Designing an antibody Fv against the KH domain of Era

The target was the KH type-2 domain of the GTPase Era from Lactobacillus delbrueckii subsp. bulgaricus. All structures and outcomes here are computed predictions, untested by experiment.

Target sequence: IREQILRLTDQEVPHSTAVWVDQMNQRINGKLQIDATIFVEKDGQKRIIIGQRGSMIKQIGMRSRKEIENLLGEKVNLKLWVKVRR

Starting design: VH: QVQLQQSGAELMKPGASVKISCKATGYDFDDYYIEWVKQRPGHGLEWIGEIYPGFGTANYNEKFKGKATFTADTSSNTAYMQLSSLTSEDSAVYYCARGNLKDFNPIDYWGQGTSVTVSS VL: DIKMTQSPSSMYASLGERVTITCKASQDIDENLSWFQQKPGKSPKTLIYRADNLQDGVPSRFSGSGSGQDYSLTISSLEYEDMGIYYCLQDDVGPYTFGSGTKLEIK

Structure prediction before any mutation:
């Protein structure tokens, strides 16, 4: 399940990136909380992933959340970080 | 603890310009949007636009293009909005607020507001 | 621009009552809706984001629901401190637009 969540999120991310699922926890109100980090190699790649007006990272997040919800059959909350790592 | 501290009230003459500051503390200023919102009695809340301090890129509501200009100083963790060619319609309380793209939360914390009054 | 229609514009309710405020978008906003509370003389405070996510530090008596064009904010048991004006906001398509507000008063 964890690996399938990584694969679904990575499919929505353009360019050479790595995705790491930092945590998966049940929230008090029953939603699954998924914290993930998208790693890029350079600042220019981070700008691309964020996109104009944050549009690309918003699309990545919304599409990934919906795909994960379909896989698991329950609602999830998705938090995404974008970090530069050499 | 996230805090957004805005500059004080401004009394301005028509045709002048004003620059409102918004100093951020308690988080990584470069990595979150700063949103700007106008509140005028009888007109509710209006989104003016936003700036991403890490890239210096701004998005404006078309209604406010030419009126508002956003800048950010990442060395002092301070965002600015300049309002130009002031008229009585610009009299309002202006808020800065933090956009949290990581949680897909357009506004999670608000500044205290800055009152701008444009007198005839 | 997306128009946000809030109902009611004002209301009275008793302490302990269940209160529901609604917000309708002119098009599907895909749960990109937030709720804010503003008390007199204060800045707004975020209550709910993405339709049903409770902001940290907000009491659990607040909840959000909805999808598509229709959204609601519920206070399960009204407390005196809940008086104020409530606003919704859509952030699906720019420019982001607010509802006109709902004034909540206690009888």
């Amino acid at each position: 399940i964890r690996e399938q969540i990584l694969r679904l999120t990575d499919q929505e991310v353009p360019h050479s990136t790595a995705v790491w699922v930092d945590q998966m926890n049940q929230r008090i109100n029953g939603k699954l909380q998924i914290d993930a980090t998208i790693f890029v190699e350079k600042d220019g790649q981070k700008r691309i992933i964020i996109g104009q007006r944050g549009s690309m990272i918003k699309q990545i997040g919304m599409r990934s959340r919906k795909e994960i919800e379909n896989l698991l059959g329950e609602k999830v909350n998705l938090k995404l970080w974008v970090k530069v790592r050499r | 603890q996230v805090q957004l501290q805005q500059s004080g009230a401004e009394l301005m003459k028509p045709g002048a310009s004003v620059k409102i500051s918004c100093k951020a503390t308690g988080y990584d200023f470069d990595d979150y949007y700063i949103e700007w919102v106008k509140q005028r009695p009888g007109h509710g809340l209006e989104w003016i636009g936003e700036i991403y301090p890490g890239f210096g890129t701004a998005n404006y509501n078309e209604k406010f293009k030419g009126k508002a200009t956003f800048t950010a100083d990442t060395s002092s963790n301070t965002a600015y909005m300049q309002l130009s060619s002031l008229t009585s319609e610009d009299s309002a309380v202006y808020y800065c607020a933090r956009g949290n793209l990581k949680d897909f939360n357009p506004i999670d914390y608000w500044g205290q507001g800055t009152s701008v009054t444009v007198s005839s | 621009d997306i128009k946000m229609t809030q109902s009611p514009s004002s209301m009275y309710a008793s302490l302990g009552e269940r209160v529901t405020i609604t917000c309708k978008a002119s098009q599907d906003i895909d749960e990109n809706l937030s709720w804010f509370q503003q008390k007199p003389g204060k800045s707004p405070k975020t209550l709910i984001y993405r339709a049903d996510n409770l902001q940290d530090g907000v009491p659990s008596r607040f909840s959000g629901s909805g999808s598509g064009q229709d959204y609601s904010l519920t206070i399960s048991s009204l407390e005196y401190e809940d008086m104020g004006i409530y606003y919704c906001l859509q952030d699906d398509v720019g420019p982001y637009t607010f509802g006109s507000g709902t004034k909540l008063e206690i009888k």

Binder residues carry H: or L: for the heavy or light chain, and target residues have no prefix. Numbering is sequential along each chain.

The starting design sat across a basic surface of helices and strands. In CDR-H3, H:L101 and H:F104 lay against the helix bearing I57 and K58, while H:K102 made a backbone hydrogen bond to strand residue L80. H:F55 rested on another helix, and H:Y33 and H:N59 met loop residue R53. Salt bridges joined H:D31 to K46, L:D30 to K66 and L:D52 to K31.

1. H:F55L replaced a CDR-H2 ring that lay against K46, R47 and I50. In the starting design, the mutation seemed unfavorable to predicted binding, and it was dropped. Leucine kept R47 and I50 but lost K46, suggesting that a ring covered this helix better.

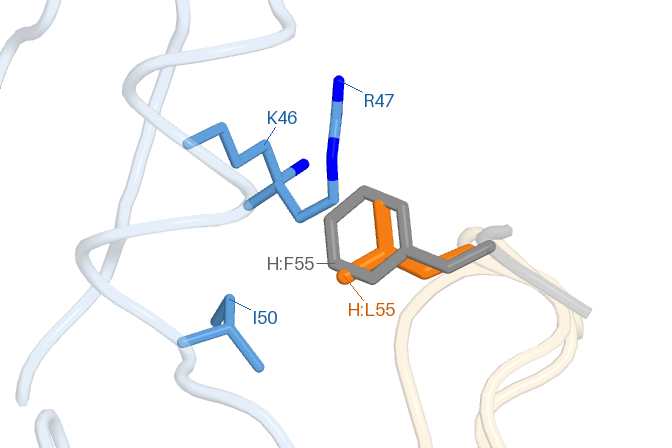
H:F55L beside K46, R47 and I50, with the old side chain gray, the new one orange and target residues blue. The close-ups each come from a single predicted structure, whose polar contacts are dashed; the text follows the consensus of the predictions, so the two can differ.

2. H:D31E/H:A58T/L:Y96P changed the partner of K46, a residue without steady contact, and a tyrosine grazing K58. There was reason to expect stronger binding, and all three were kept. H:E31 still paired with K46. L:P96 and H:W47 now met R53, which gained a salt bridge to H:E50, although H:F55 lost I50. Enclosing R53 probably helped, but no single mutation could be credited.

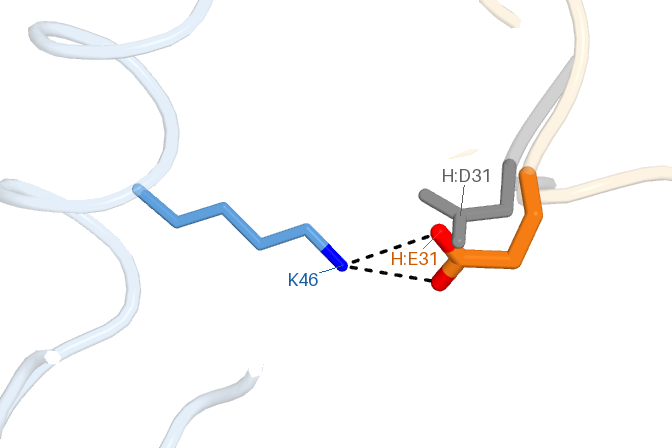
H:D31E beside K46.

3. H:Y52I/L:D30Y/L:N53K altered residues that touched I50, paired with K66 and hydrogen-bonded to K31, respectively. The model expected greatly diminished binding, and the set was discarded. The variant could not be placed reliably, so contacts offered no explanation, though losing an acid and adding a lysine may have suited this basic surface poorly.

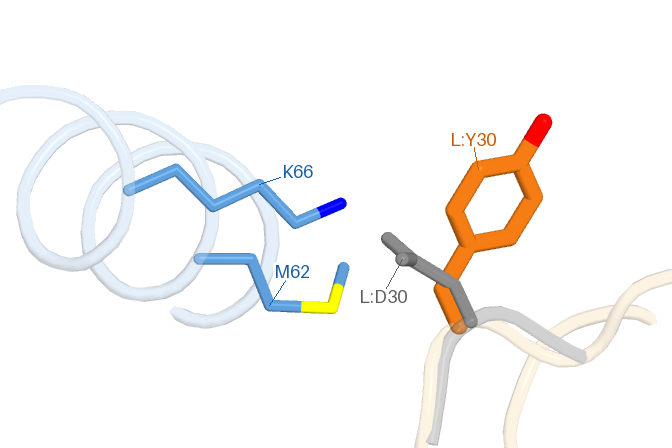
L:D30Y near M62 and K66, with the variant laid onto the earlier design's pose.

4. H:K102P/L:N32W replaced a lysine lying along K79 and W81 and an asparagine brushing M62. Versus the best design so far, the variant was predicted to be the stronger binder, and both were carried forward. Proline preserved the strand contacts, including the backbone bond to L80. Tryptophan covered K58 and M62, and H:Y32 reached W81, while H:Y33 lost its hold on R53 and G54. A stiffer loop, broader packing or both may have helped.

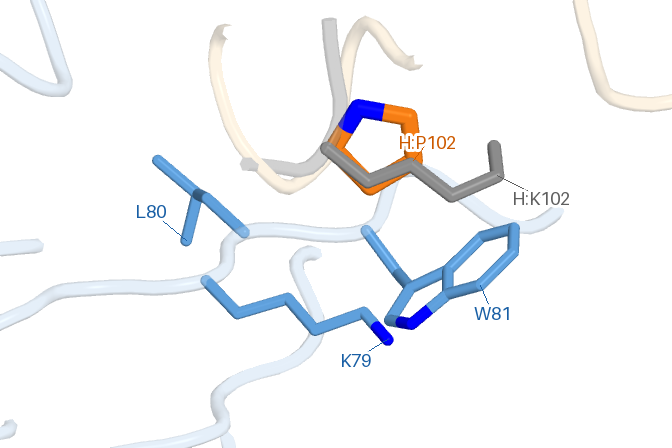
H:K102P beside K79, L80 and W81.

5. H:F55Y added a hydroxyl to the ring then touching D43, K46 and R47. It seemed inconsequential for predicted binding, so phenylalanine stayed. Tyrosine kept those contacts and hydrogen-bonded to D43, perhaps only repaying the cost of taking polar groups out of water.

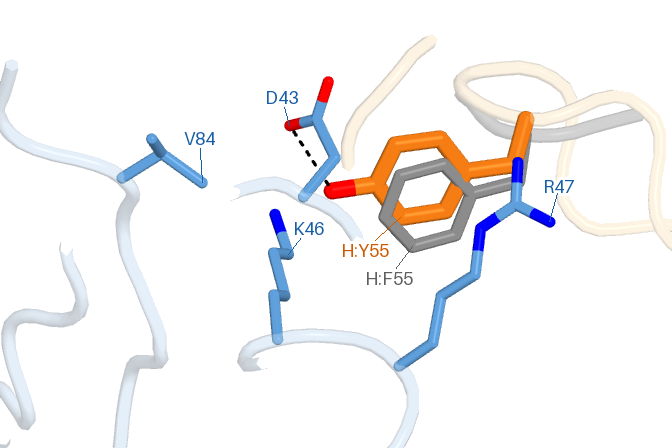
H:F55Y among D43, K46, R47 and V84.

6. H:Y33D/H:D103W changed a tyrosine skimming I50, R53 and G54 and an aspartate skimming N77 and K79. There was reason to expect weaker binding, and neither was kept. Tryptophan met Q33 and K79, but H:D33 had no lasting contact and H:L101 lost I50. Removing the tyrosine may have loosened nearby packing.

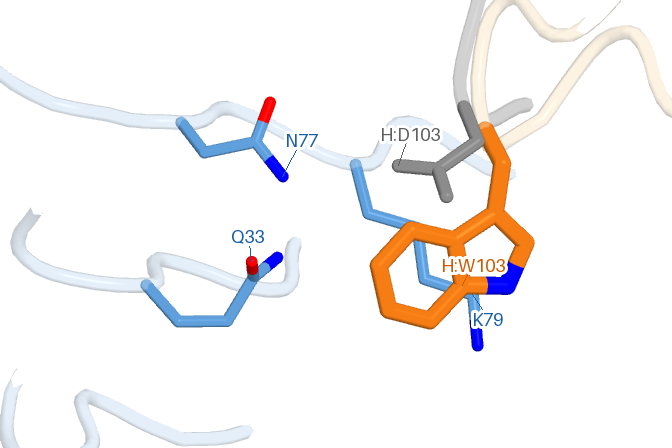
H:D103W beside Q33, N77 and K79.

7. H:F55L/H:P102R/L:W32N altered the ring on D43, K46 and R47, the proline on the L80 strand, and the tryptophan on K58 and M62. The model expected sharply diminished binding, and the set was rejected. Leucine kept its neighbors, but H:R102 lacked the backbone bond to L80 and sat near the like-charged K46. L:N32 hydrogen-bonded to K58 but left M62. Repulsion and lost packing were both plausible causes.

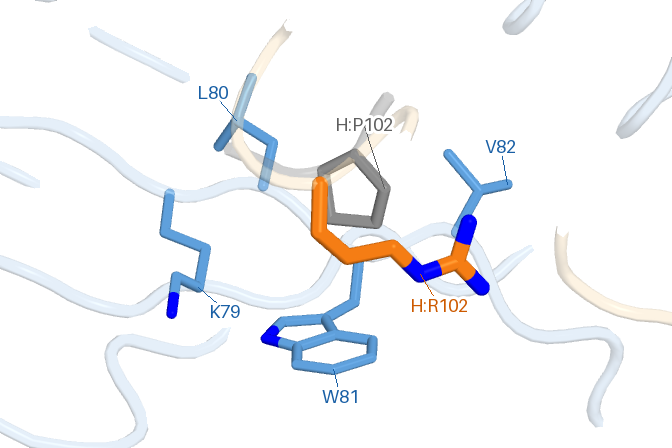
H:P102R beside K79, L80, W81 and V82.

8. H:T57I changed a CDR-H2 threonine that only grazed R47. Versus the best design so far, this was predicted to be the stronger binder, and it was kept. Isoleucine settled against R47, H:Y52 met I50, and H:Y33 hydrogen-bonded to the I50 backbone. The larger nonpolar side chain probably suited the hydrocarbon stretch of the arginine.

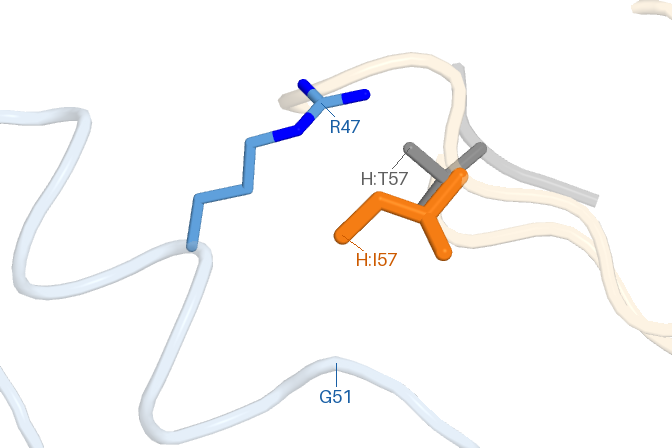
H:T57I beside R47 and G51.

9. H:F55Y/H:I57S changed two residues resting on R47. The pair seemed unfavorable to modelled binding and was dropped. Tyrosine again bonded to D43, but serine made no steady contact and packing around R53 thinned. Since H:F55Y alone had been neutral earlier, losing isoleucine was the likelier cause.

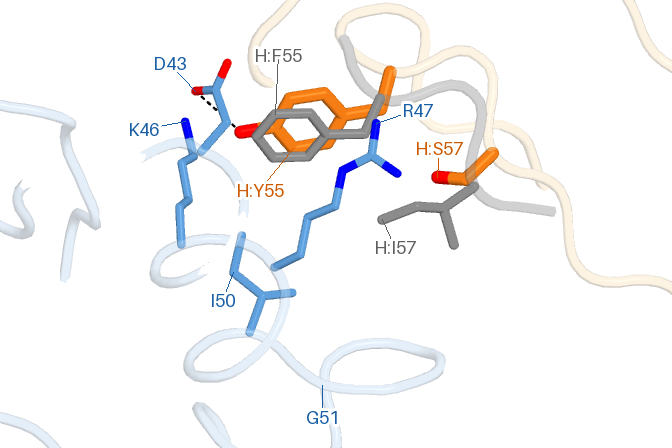
H:F55Y/H:I57S among D43, K46, R47, I50 and G51.

10. H:Y33I/H:F104L/L:D52E changed the hydrogen-bond partner of I50, the ring against I57, K58, G61 and L80, and the acid paired with K31. There was reason to expect much weaker binding, so none was kept. H:I33 lost contact, leucine held only K58 and G61, and glutamate switched to K75. Any of these changes could have contributed.

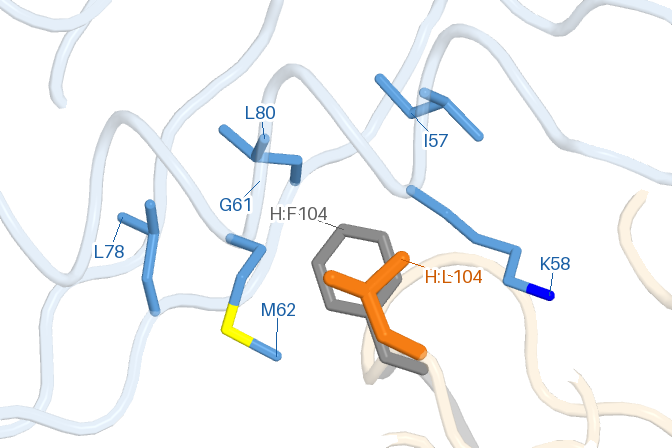
H:F104L among I57, K58, G61, M62, L78 and L80.

11. H:L101E/L:D91G/L:P96L altered a leucine on I50, G54, I57 and K58, an acid paired with K58, and the proline on R53. The model expected greatly diminished binding, and the set was discarded. Glutamate retained only I57, glycine kept a backbone bond to K58 without the salt bridge, and L:L96 merely brushed R53. Placing a charge in a largely nonpolar site probably added to these losses.

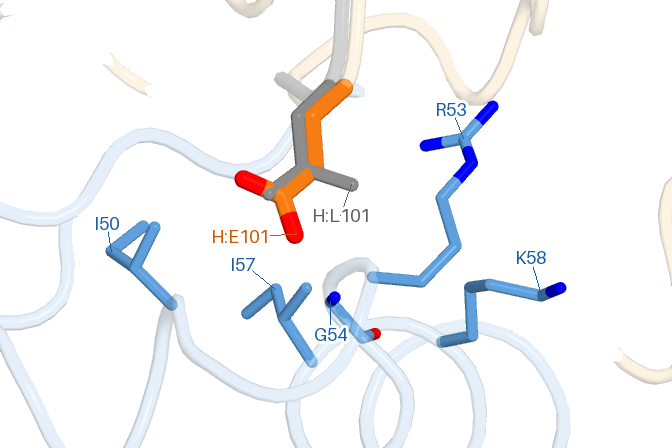
H:L101E among I50, R53, G54, I57 and K58.

12. H:F104I/L:D30M/L:R50Y replaced the ring between the K58 helix and L80, the partner of K66, and an arginine bonded to N77. Versus the best design so far, this was predicted to be a far weaker binder and was rejected. Isoleucine only grazed L78, methionine kept M62 without the salt bridge, and tyrosine bonded to R65. Vacating the ring's site likely mattered, though the trial did not isolate it.

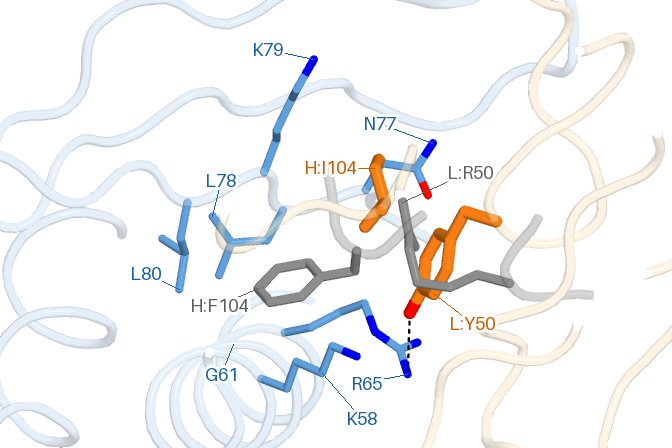
H:F104I/L:R50Y among K58, G61, R65 and N77 through L80.

13. L:E31K reversed the charge of a CDR-L1 residue that scarcely reached R65. It seemed unfavorable to predicted binding, and glutamate stayed. Lysine found no steady partner, and H:L101 lost K58. An acid probably suited the positive surroundings better even without close contact.

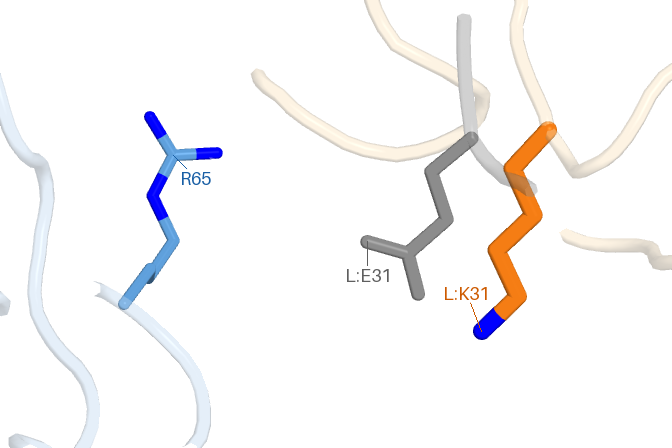
L:E31K near R65.

14. H:Y33V/H:E50M changed the tyrosine bonded to the I50 backbone and the acid paired with R53. There was reason to expect much weaker binding, and both were dropped. Valine had no stable contact, while methionine touched R53 but could not balance its charge. Packing alone apparently could not replace the polar interactions.

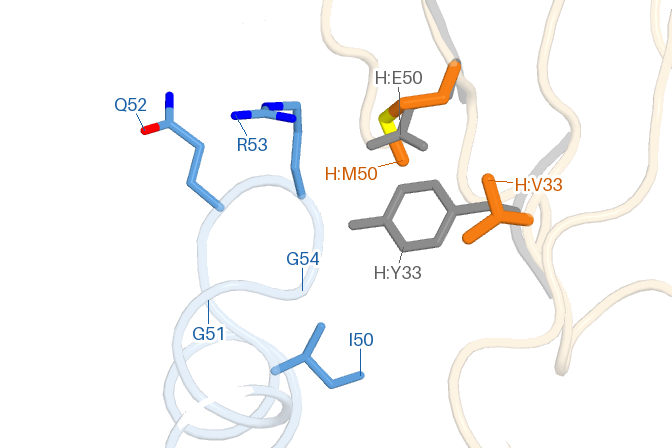
H:Y33V/H:E50M beside I50 through G54.

15. H:F104Y added a hydroxyl to the ring against I57, K58, G61 and L80. Given this mutation, the model expected greatly diminished binding, so phenylalanine remained. Tyrosine lost G61 and L80, suggesting a site too snug and nonpolar for the hydroxyl.

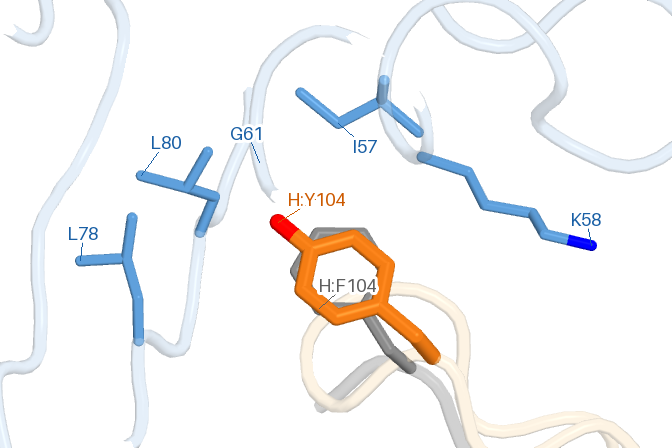
H:F104Y among I57, K58, G61, L78 and L80.

16. H:Y32S replaced a CDR-H1 ring resting on W81. Versus the best design so far, the variant was predicted to be a much weaker binder and was set aside. Serine made no lasting contact, and H:L101 lost G54 and K58. New salt bridges to K79 and R65 elsewhere apparently could not make up for the aromatic packing.

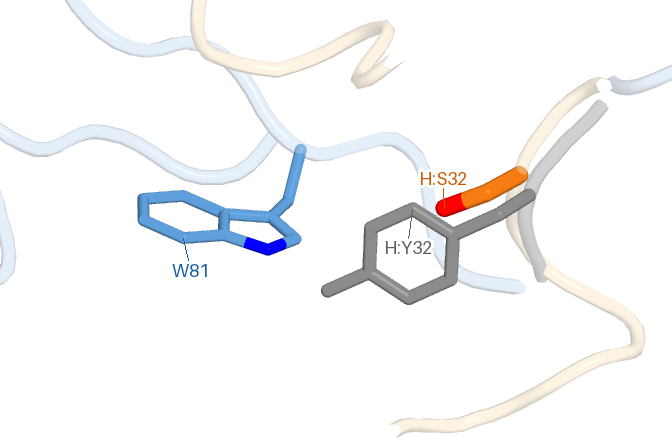
H:Y32S beside W81.

17. H:P102R/L:W32N changed the proline on K79 and W81 and the tryptophan on K58 and M62. The pair seemed strongly unfavorable to predicted binding and was not kept. This time arginine preserved the backbone bond to L80, so losing that bond could not explain both this result and trial 7. In both, L:N32 gave up tryptophan's packing, H:Y32 lost W81 and H:L101 lost K58, a likelier shared explanation.

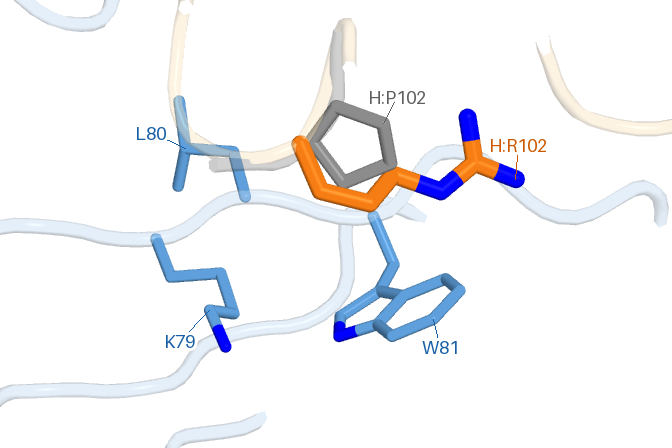
H:P102R beside K79, L80 and W81.

18. H:F55Y/H:L101R changed the ring on the R47 helix and the leucine on I50, G54, I57 and K58. There was reason to expect far weaker binding, and the pair was rejected. Tyrosine kept most contacts, whereas arginine lost the leucine's packing and approached the like-charged R53. Given trial 5, H:L101R was the likelier cause.

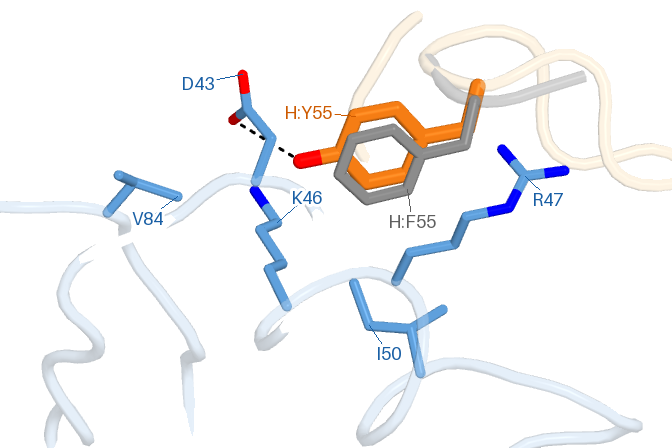
H:F55Y among D43, K46, R47, I50 and V84.

The best design overall came from trial 8 and carried H:D31E/H:T57I/H:A58T/H:K102P/L:N32W/L:Y96P. It was predicted to bind far better than the start, with a confidently modelled interface.

Final design: VH: QVQLQQSGAELMKPGASVKISCKATGYDFDEYYIEWVKQRPGHGLEWIGEIYPGFGITNYNEKFKGKATFTADTSSNTAYMQLSSLTSEDSAVYYCARGNLPDFNPIDYWGQGTSVTVSS VL: DIKMTQSPSSMYASLGERVTITCKASQDIDEWLSWFQQKPGKSPKTLIYRADNLQDGVPSRFSGSGSGQDYSLTISSLEYEDMGIYYCLQDDVGPPTFGSGTKLEIK

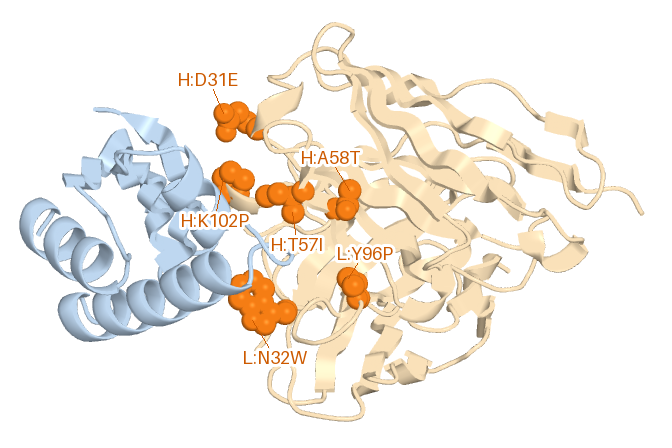
The final complex, with the target pale blue, the binder pale orange and side chains that differ from the start as orange spheres.

For this target, the predictions favored a nonpolar center, with H:L101 against I50 and I57 and the unsubstituted ring of H:F104 between helix and strand. Around it they favored an aromatic H:Y32 on W81, phenylalanine or tyrosine at H:55, and a hydrophobic H:I57 on R47. H:P102 on the strand and L:W32 over K58 and M62 were favored as a pair.

The preferred design also met the target's positive charges with acids: H:E31 at K46, H:E50 at R53, L:D30 at K66, L:D52 at K31 and L:D91 at K58. It kept H:Y33 bonded to I50 and L:P96 against R53, although all these positions were changed only in combination. The predictions argued against charge at H:101, a hydroxyl or smaller side chain at H:104, shrinking the interface aromatics, and lysine at L:31 near R65.